Target, an EAL domain-containing protein: MRCKSDYILMLEPVHAISGEVVAWELLTRFADDADTNNKRNPDRDAGFFSRLSADEKWQLFLHQVEKLIQLYHAGFEQVISVNVDRDIVSGIFKDAEIQRKLAALARLRLEISAFFTAHFNSADLLILKGVAKITPAPLWLDDFGPGYSNLTMLDSGIFDIVKIDKNFFWQFGDDRTFYILLDHLNQLCRGVIIEGVEHQRQVDLLSQKSIYGMQGYHWKSVYLTDLLAQV

Starting design, a 78-residue minibinder: MKLEFTQEEAESIFKRFAEFLKRWLKRTEGKVSKERYEFNKKTAEVLEAGLTDPEDLDKLPPGSDAYFLLQKVKELNQ

The predicted pose of the binder on its target:
Amino acid sequence: MRCKSDYILMLEPVHAISGEVVAWELLTRFADDADTNNKRNPDRDAGFFSRLSADEKWQLFLHQVEKLIQLYHAGFEQVISVNVDRDIVSGIFKDAEIQRKLAALARLRLEISAFFTAHFNSADLLILKGVAKITPAPLWLDDFGPGYSNLTMLDSGIFDIVKIDKNFFWQFGDDRTFYILLDHLNQLCRGVIIEGVEHQRQVDLLSQKSIYGMQGYHWKSVYLTDLLAQV
Amino acid sequence: MKLEFTQEEAESIFKRFAEFLKRWLKRTEGKVSKERYEFNKKTAEVLEAGLTDPEDLDKLPPGSDAYFLLQKVKELNQ
């Protein structure tokens, strides 16, 4: 099965406190322009990817990689993260051609999501260490929230960026303890991205904090095809 | 690469984790795997019973972020 024009590839910007774009997250949407839902994490919110088979997710991943190769060969120079779950990890280990392509994409980051069961185990860490050897850059960890083994994973040293779940930010973003935790996260990895930034007041709240970036509805996503036209 | 948590910081983080997990459980009941739901429910129950003595790792589920924080507090105080 091949991924066809049923999907639209979008890039959601990650803005530093300075205002500059420091990275992009590759998102996949259906071609429904009337969608009024937030675009912060549509595959998780809409349940879209939960309805895809492992083969369908794999074909989508191959399509994403093909498009990123085209974009980078055309001269794009910024970091792009791509979401990877356990099924996609399994496919990567079975396909030497994709492993070679990933090894050549210096600005690609694999963003690990929906990978773990309820708790950390050494087998999952070994699998992720194997993935980290395939890509030229450390992994990104999505959806930091209490009740998973996120801190243990960050302490392993294979992740350099962690993204804070929007619900955690929304609940505690005004709370001093949130920023104590953030300072400790910065010791476990290179930096933290805050998800779910929708309003200027949230940008202002974060403006003097030690974070790598912010993303959310406050900024517009762009079509990947528009970026290809510009390069 | 040294992680520094004071006991007071860990206790405050534990309270916030408990508050988040309680809302998470309401939000996700029937919508996530039973294993993930029960793990978080057990973690919330331990935290709701009161902030444990930071040196009492046996009360916390292994692999939880609360367990990790408490373990790091113990390492700092060696």

The site has two neighbouring parts. Binder helix 1 and the loop before it lie along a helical stretch of the target that includes Phe168, Phe172, Thr177, Leu181 and His184. Binder helix 3 sits against target Leu151, Thr152 and Asp155, while helix 2 reaches loop residues Ala118 and Tyr148. Every target residue named here is numbered above 100, so lower numbers always belong to the binder.

All structures and binding outcomes below are computational estimates, and none has been measured. Each trial mutates the best design so far, called the incumbent, and is compared with it.

## Trial 1: Phe5Ser and Pro62Gln

Together, Phe5Ser and Pro62Gln are predicted to be severely damaging, so the starting design remains the incumbent. Phe5, in the binder's opening loop, rests against target His184, while Pro62, in the loop before helix 3, has no consistent partner on the target.

The variant cannot be placed on the target reliably, leaving no new contacts to read. Serine may give up useful packing, or losing proline may loosen its loop, but the pair cannot be separated.

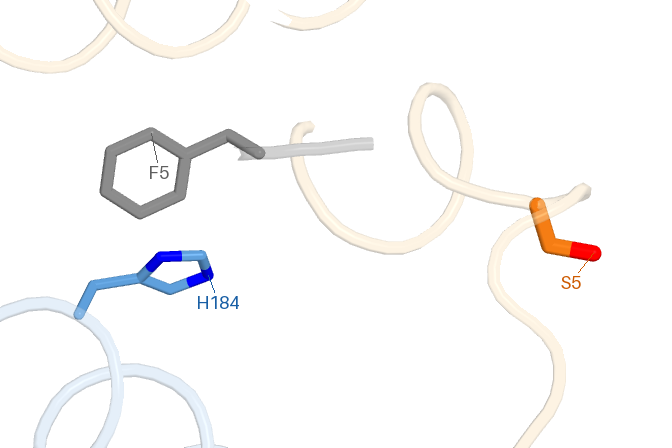
Phe5Ser near target His184, with the variant laid onto the earlier design's pose, the old side chain in gray, the new one in orange and the target in blue. The close-ups each come from a single predicted structure, whose polar contacts are dashed; only those that persist from model to model count as bonds in the text.

## Trial 2: Arg16Met

With Arg16Met, the design is predicted to bind far better and becomes the incumbent. Arg16, on helix 1, forms a salt bridge with target Asp175 and lies against Phe172 and Thr177. Methionine gives up Asp175, keeps the other two, and adds Phe168, Phe178 and Leu181.

The likely explanation is that this position faces a largely hydrophobic pocket. A flexible, nonpolar side chain can settle into it, whereas arginine's charged tip is costly to bury.

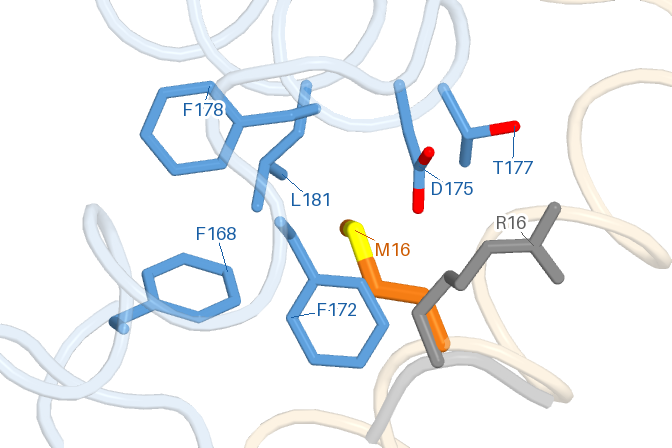
Arg16Met among target Phe168, Phe172, Asp175, Thr177, Phe178 and Leu181.

## Trial 3: Glu4Lys

Glu4Lys is predicted to be harmless but brings no gain, and the incumbent stays. Glu4, in the opening loop, only grazes target His184, and lysine finds no lasting contact. Reversing the charge probably matters little because the side chain is hardly part of the interface.

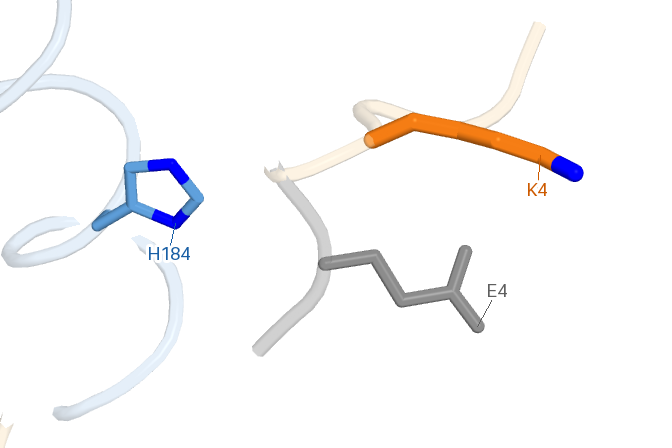
Glu4Lys beside target His184.

## Trial 4: Phe20Tyr and Arg23Glu

The combination of Phe20Tyr and Arg23Glu is predicted to be helpful, and both helix 1 mutations are carried forward. Tyr20 keeps the ring's contacts with target Gly145, Pro146, Phe168 and Phe172 but drops Asn167. Glu23 lies against target Gln171, as arginine does. Elsewhere, binder Phe17 loses touch with Leu181.

These contacts do not explain the gain. The added hydroxyl or the reversed charge could contribute, and neither is tested alone.

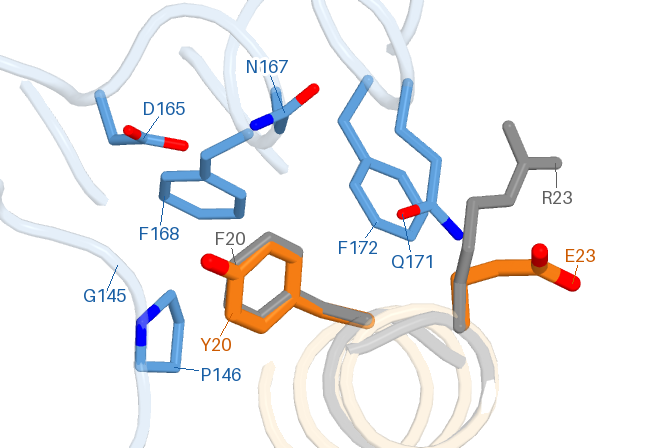
Phe20Tyr and Arg23Glu with target Gly145, Pro146, Asp165, Asn167, Phe168, Gln171 and Phe172.

## Trial 5: Tyr20Met and Asp65Met

A variant carrying Tyr20Met and Asp65Met is predicted to bind worse and is dropped. Met20 still reaches target Pro146 and Phe168 but loses Gly145 and Phe172. On helix 3, Asp65 hydrogen-bonds to the backbone of target Gly147, Asn150 and Leu151, and to the Asn150 side chain. Met65 instead touches Phe144 and Leu151 and makes a backbone hydrogen bond with Pro146.

Binder Met1 and Phe17 gain contacts, but Glu35 loses target His119 and Gly63 loses its backbone bond to Ser149. A nonpolar side chain cannot reproduce aspartate's hydrogen bonds, which is a plausible cause, although losing the ring at position 20 may also cost something.

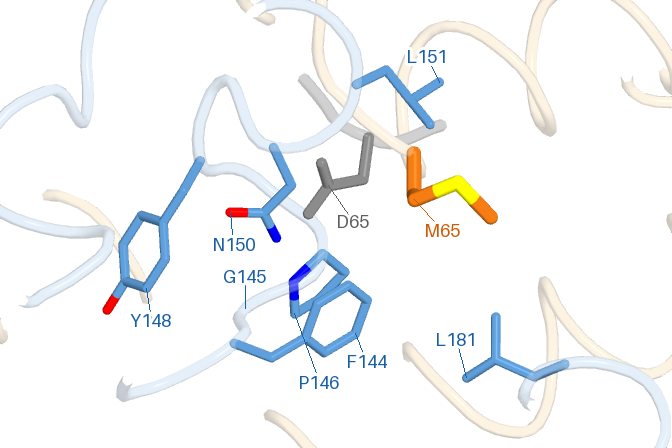
Asp65Met with nearby target residues including Phe144, Pro146, Asn150 and Leu151.

## Trial 6: Met1Ser and Leu69Val

Met1Ser with Leu69Val is predicted to be advantageous, and this variant takes over as incumbent. Neither old side chain has a stable target contact. Ser1, at the binder's N-terminus, now hydrogen-bonds to target Asp155, and Val69, on helix 3, brushes Leu151.

Other binder residues gain too: Leu3 meets target Gln187, Phe17 regains Leu181, and Arg36 bonds to the Thr117 backbone. The smaller side chains may let the binder seat differently, but neither mutation can take the credit alone.

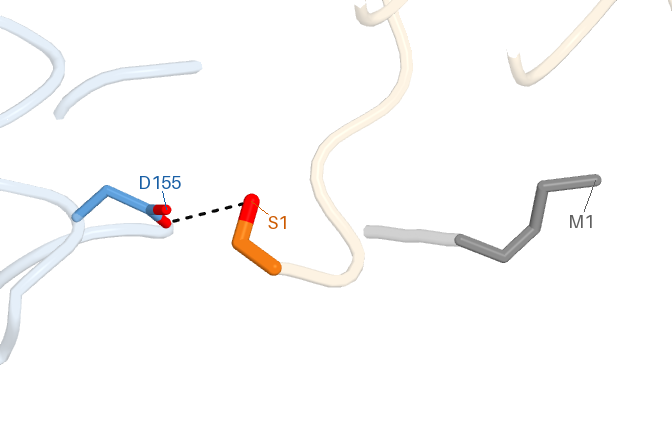
Met1Ser and target Asp155, with the old binder laid onto the new pose.

## Trial 7: Glu4Lys

On this incumbent, Glu4Lys is predicted to be tolerated, with no real change, and is not kept. Both side chains merely skim target His184. Binder Glu35 loses its hydrogen bond to target His119 at no evident cost, suggesting that this bond contributes little.

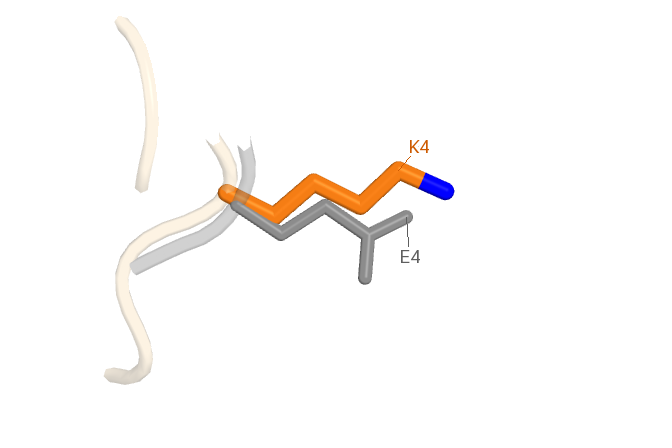
Glu4Lys, with no target residue close enough to be drawn.

## Trial 8: Phe5Ile and Phe68Tyr

Phe5Ile and Phe68Tyr are predicted to be harmless as a pair, leaving the incumbent in place. Isoleucine preserves the packing against target His184. On helix 3, Tyr68 keeps target Leu151 and Asp155, loses Thr152 and adds a hydrogen bond to Asp155. Binder Ile13 and Phe17 lose Thr177 and Leu181, respectively.

Gains and losses may cancel here. Read alongside trial 1, the result hints that position 5 needs hydrophobic bulk more than an aromatic ring, though both trials include a second mutation.

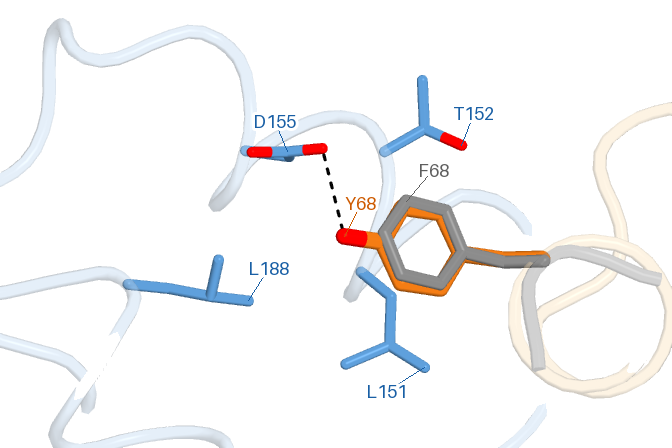
Phe68Tyr with target Leu151, Thr152, Asp155 and Leu188.

## Trial 9: Leu3Tyr and Phe17Trp

Introducing Leu3Tyr and Phe17Trp is predicted to be harmful, so neither is kept. Tyr3 retains the opening loop's contacts with target His184, Gln187 and Leu188 and adds hydrogen bonding to His184. Trp17, on helix 1, keeps target Pro146 and Leu181 and extends to Leu151 and Phe168.

Binder Glu9, Ile13 and Tyr20 also gain contacts, while Ser1 and Arg36 lose their hydrogen bonds. The richer set of contacts does not account for the decline. One possibility is that the larger rings fit only with some strain.

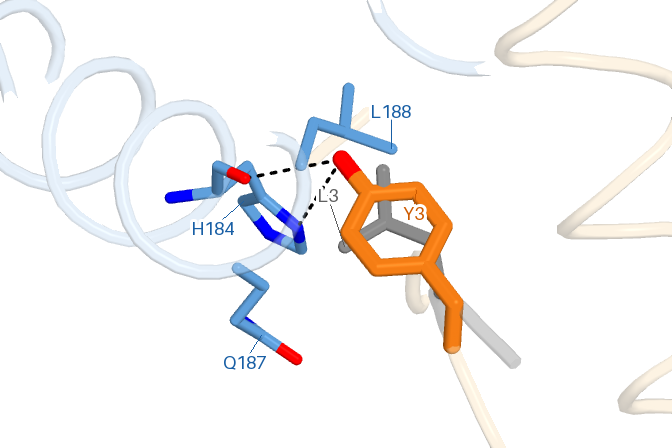
Leu3Tyr beside target His184, Gln187 and Leu188.

## Trial 10: Tyr20Phe and Arg36Gly

With Tyr20Phe and Arg36Gly, the design is predicted to bind about as well as the incumbent, which stays. Phe20 keeps all of tyrosine's packing partners and recovers target Asn167. On helix 2, Arg36 lies against target Phe115 and bonds to the Thr117 backbone, whereas glycine only grazes His119. Binder Ile13 loses Thr177.

Unless the mutations offset each other, both the hydroxyl and the arginine are dispensable. That points tentatively to Arg23Glu as the contributor in trial 4.

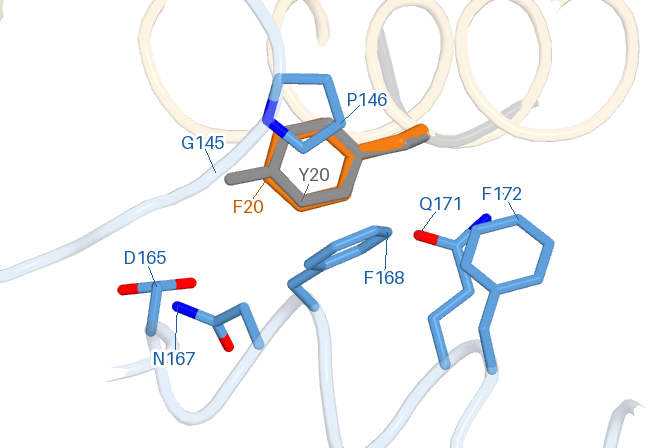
Tyr20Phe among target residues including Gly145, Pro146, Asn167, Phe168 and Phe172.

## Trial 11: Glu4Gly and Glu35Ser

Glu4Gly plus Glu35Ser is predicted to be tolerated without displacing the incumbent. Position 4 remains in marginal contact with target His184. Glu35, on helix 2, touches and hydrogen-bonds to target His119, while the shorter serine just brushes Ala118 and His119. The bond from binder Ser1 to Asp155 also disappears. Such polar contacts may be worth little because water can replace them.

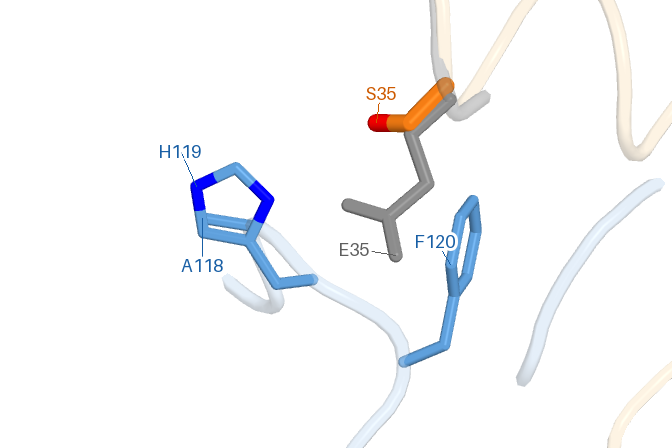
Glu35Ser near target Ala118, His119 and Phe120.

## Trial 12: Met16Val and Leu21Ala

Met16Val and Leu21Ala together are predicted to be damaging, and the incumbent holds. Valine still touches target Phe168, Phe172 and Thr177 but falls short of Phe178 and Leu181. Also on helix 1, Ala21 loses leucine's faint contact with target Pro146 and Gly147, and Phe17 loses Leu181.

This fits trial 2, where reaching into the pocket appears to pay. Valine is shorter than methionine and less comfortable in a helix, although trimming Leu21 could share the blame.

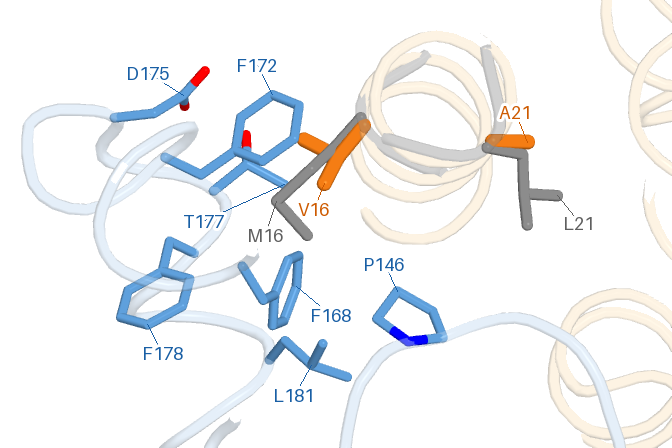
Met16Val and Leu21Ala with target residues including Pro146, Phe168, Phe172, Thr177, Phe178 and Leu181.

## Trial 13: Glu4Lys and Phe39His

Pairing Glu4Lys with Phe39His is predicted to be neutral, and neither is carried forward. Lys4 makes a hydrogen bond to target His184 through its backbone, which requires no particular side chain. On helix 2, histidine rests against target Tyr148 just as phenylalanine does, so a more polar ring seems adequate there. Binder Ile13 loses its contact with Thr177.

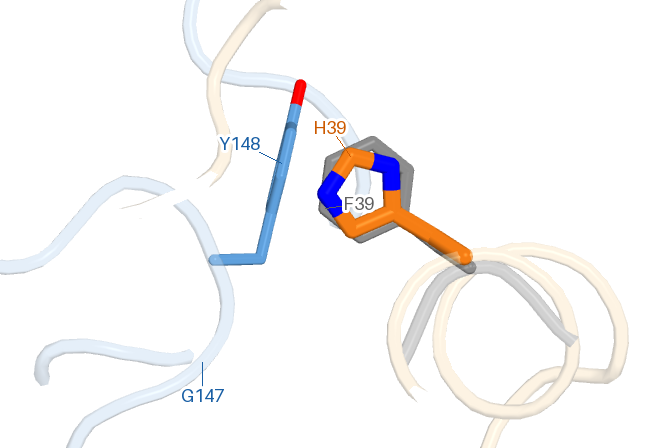
Phe39His beside target Gly147 and Tyr148.

## Trial 14: Ser1Ala

Ser1Ala is predicted to be harmless, and the incumbent is unchanged. Alanine lacks the hydroxyl, loses the hydrogen bond to target Asp155 and only skims Gln187. This single mutation suggests that the bond is not what drives the gain in trial 6, leaving removal of Met1, Leu69Val or both as candidates.

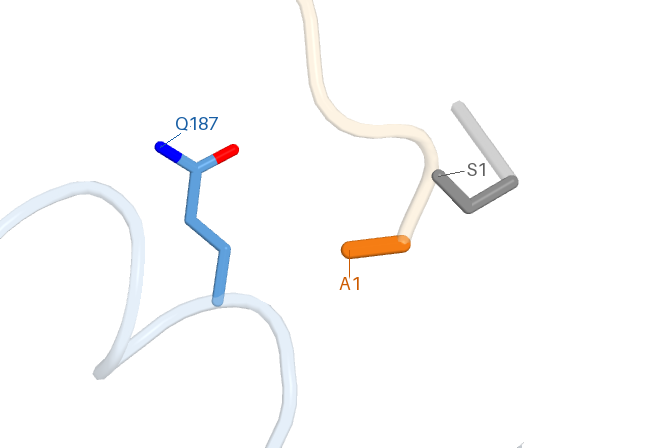
Ser1Ala and target Gln187, with the old binder laid onto the new pose.

## Trial 15: Ser1Asn

The Ser1Asn variant is predicted to bind much like the incumbent and is not adopted. Asparagine could in principle bond to target Asp155 as serine does, but it finds no consistent partner. Binder Ile13 loses Thr177, and Glu35 loses its bond to His119. The terminus may simply be too mobile to act as an anchor.

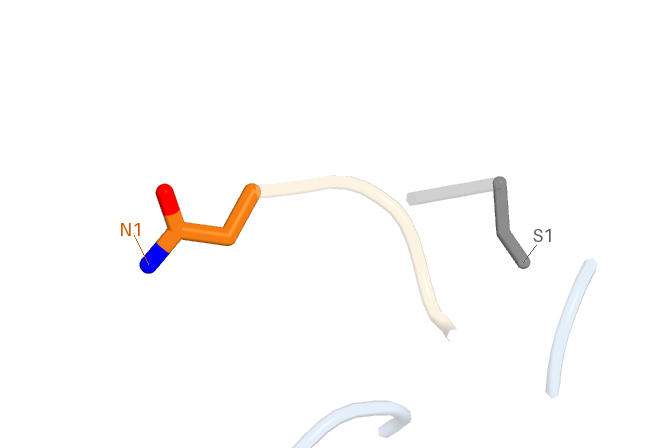
Ser1Asn, with the old binder laid onto the new pose and no target residue close enough to be drawn.

## Trial 16: Leu3Ile and Phe17Val

Leu3Ile with Phe17Val is predicted to be tolerated but no better, so the incumbent stays. Ile3 keeps target His184 and Leu188 while losing Gln187. Val17 keeps Pro146 while losing Leu181, and binder Ile13 loses Thr177. Compared with trial 9, this pair of positions seems to accept compact hydrophobic residues more readily than larger rings.

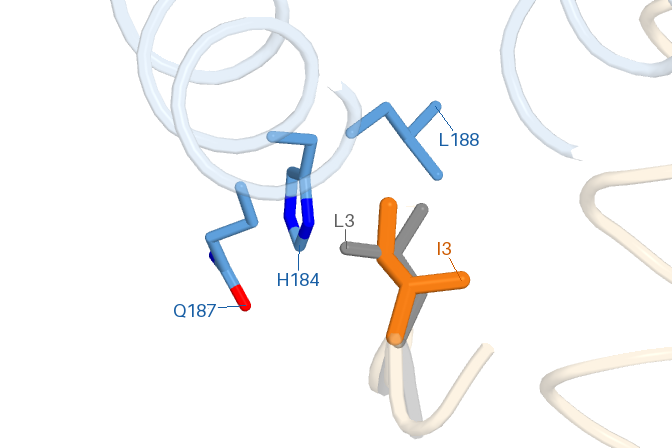
Leu3Ile beside target His184, Gln187 and Leu188.

## The best design and what the target favors

The best of the series is the trial 6 design, which carries Met1Ser, Arg16Met, Phe20Tyr, Arg23Glu and Leu69Val. It is predicted to bind far better than the start, and its interface is modelled with confidence.

Final sequence: SKLEFTQEEAESIFKMFAEYLKEWLKRTEGKVSKERYEFNKKTAEVLEAGLTDPEDLDKLPPGSDAYFVLQKVKELNQ

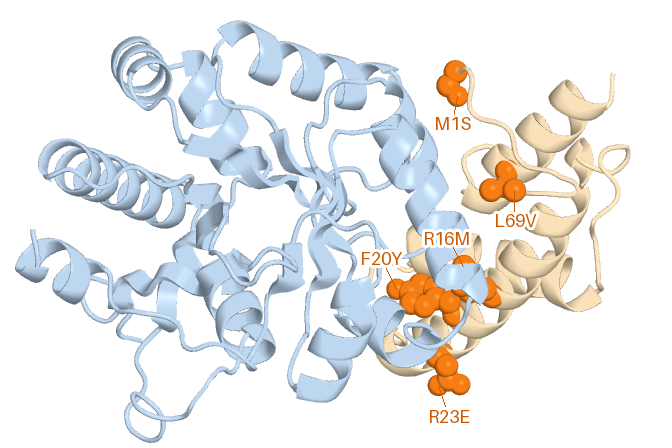
The whole final complex, with the target in pale blue, the binder in pale orange and the side chains that differ from the start as orange spheres.

Above all, the predictions favor a long, nonpolar side chain at binder position 16, reaching the pocket formed by target Phe168, Phe172, Phe178 and Leu181. Arg16Met is the only gain traced to a single mutation.

Paired mutations give less certain support to an aromatic ring at position 20, against target Pro146, Phe168 and Phe172, and to aspartate at 65, bonding to the backbone of Gly147, Asn150 and Leu151. They also favor hydrophobic residues at 3 and 5 beside target His184, and at 17 beside Pro146. Either phenylalanine or tyrosine serves at 68. Glu23 and Val69 arrive with predicted gains and are reasonable to keep, while positions 1, 4, 35, 36 and 39 accept the later replacements or charge swaps tried there with little effect.

The predictions argue against arginine at 16, even with its salt bridge. They also disfavor shortening 16 and 21 together, putting methionine at both 20 and 65, enlarging 3 and 17 together, and especially combining serine at 5 with glutamine at 62. Filling the hydrophobic pocket and preserving the bonds to the target's backbone appear to matter more than adding polar contacts around the rim.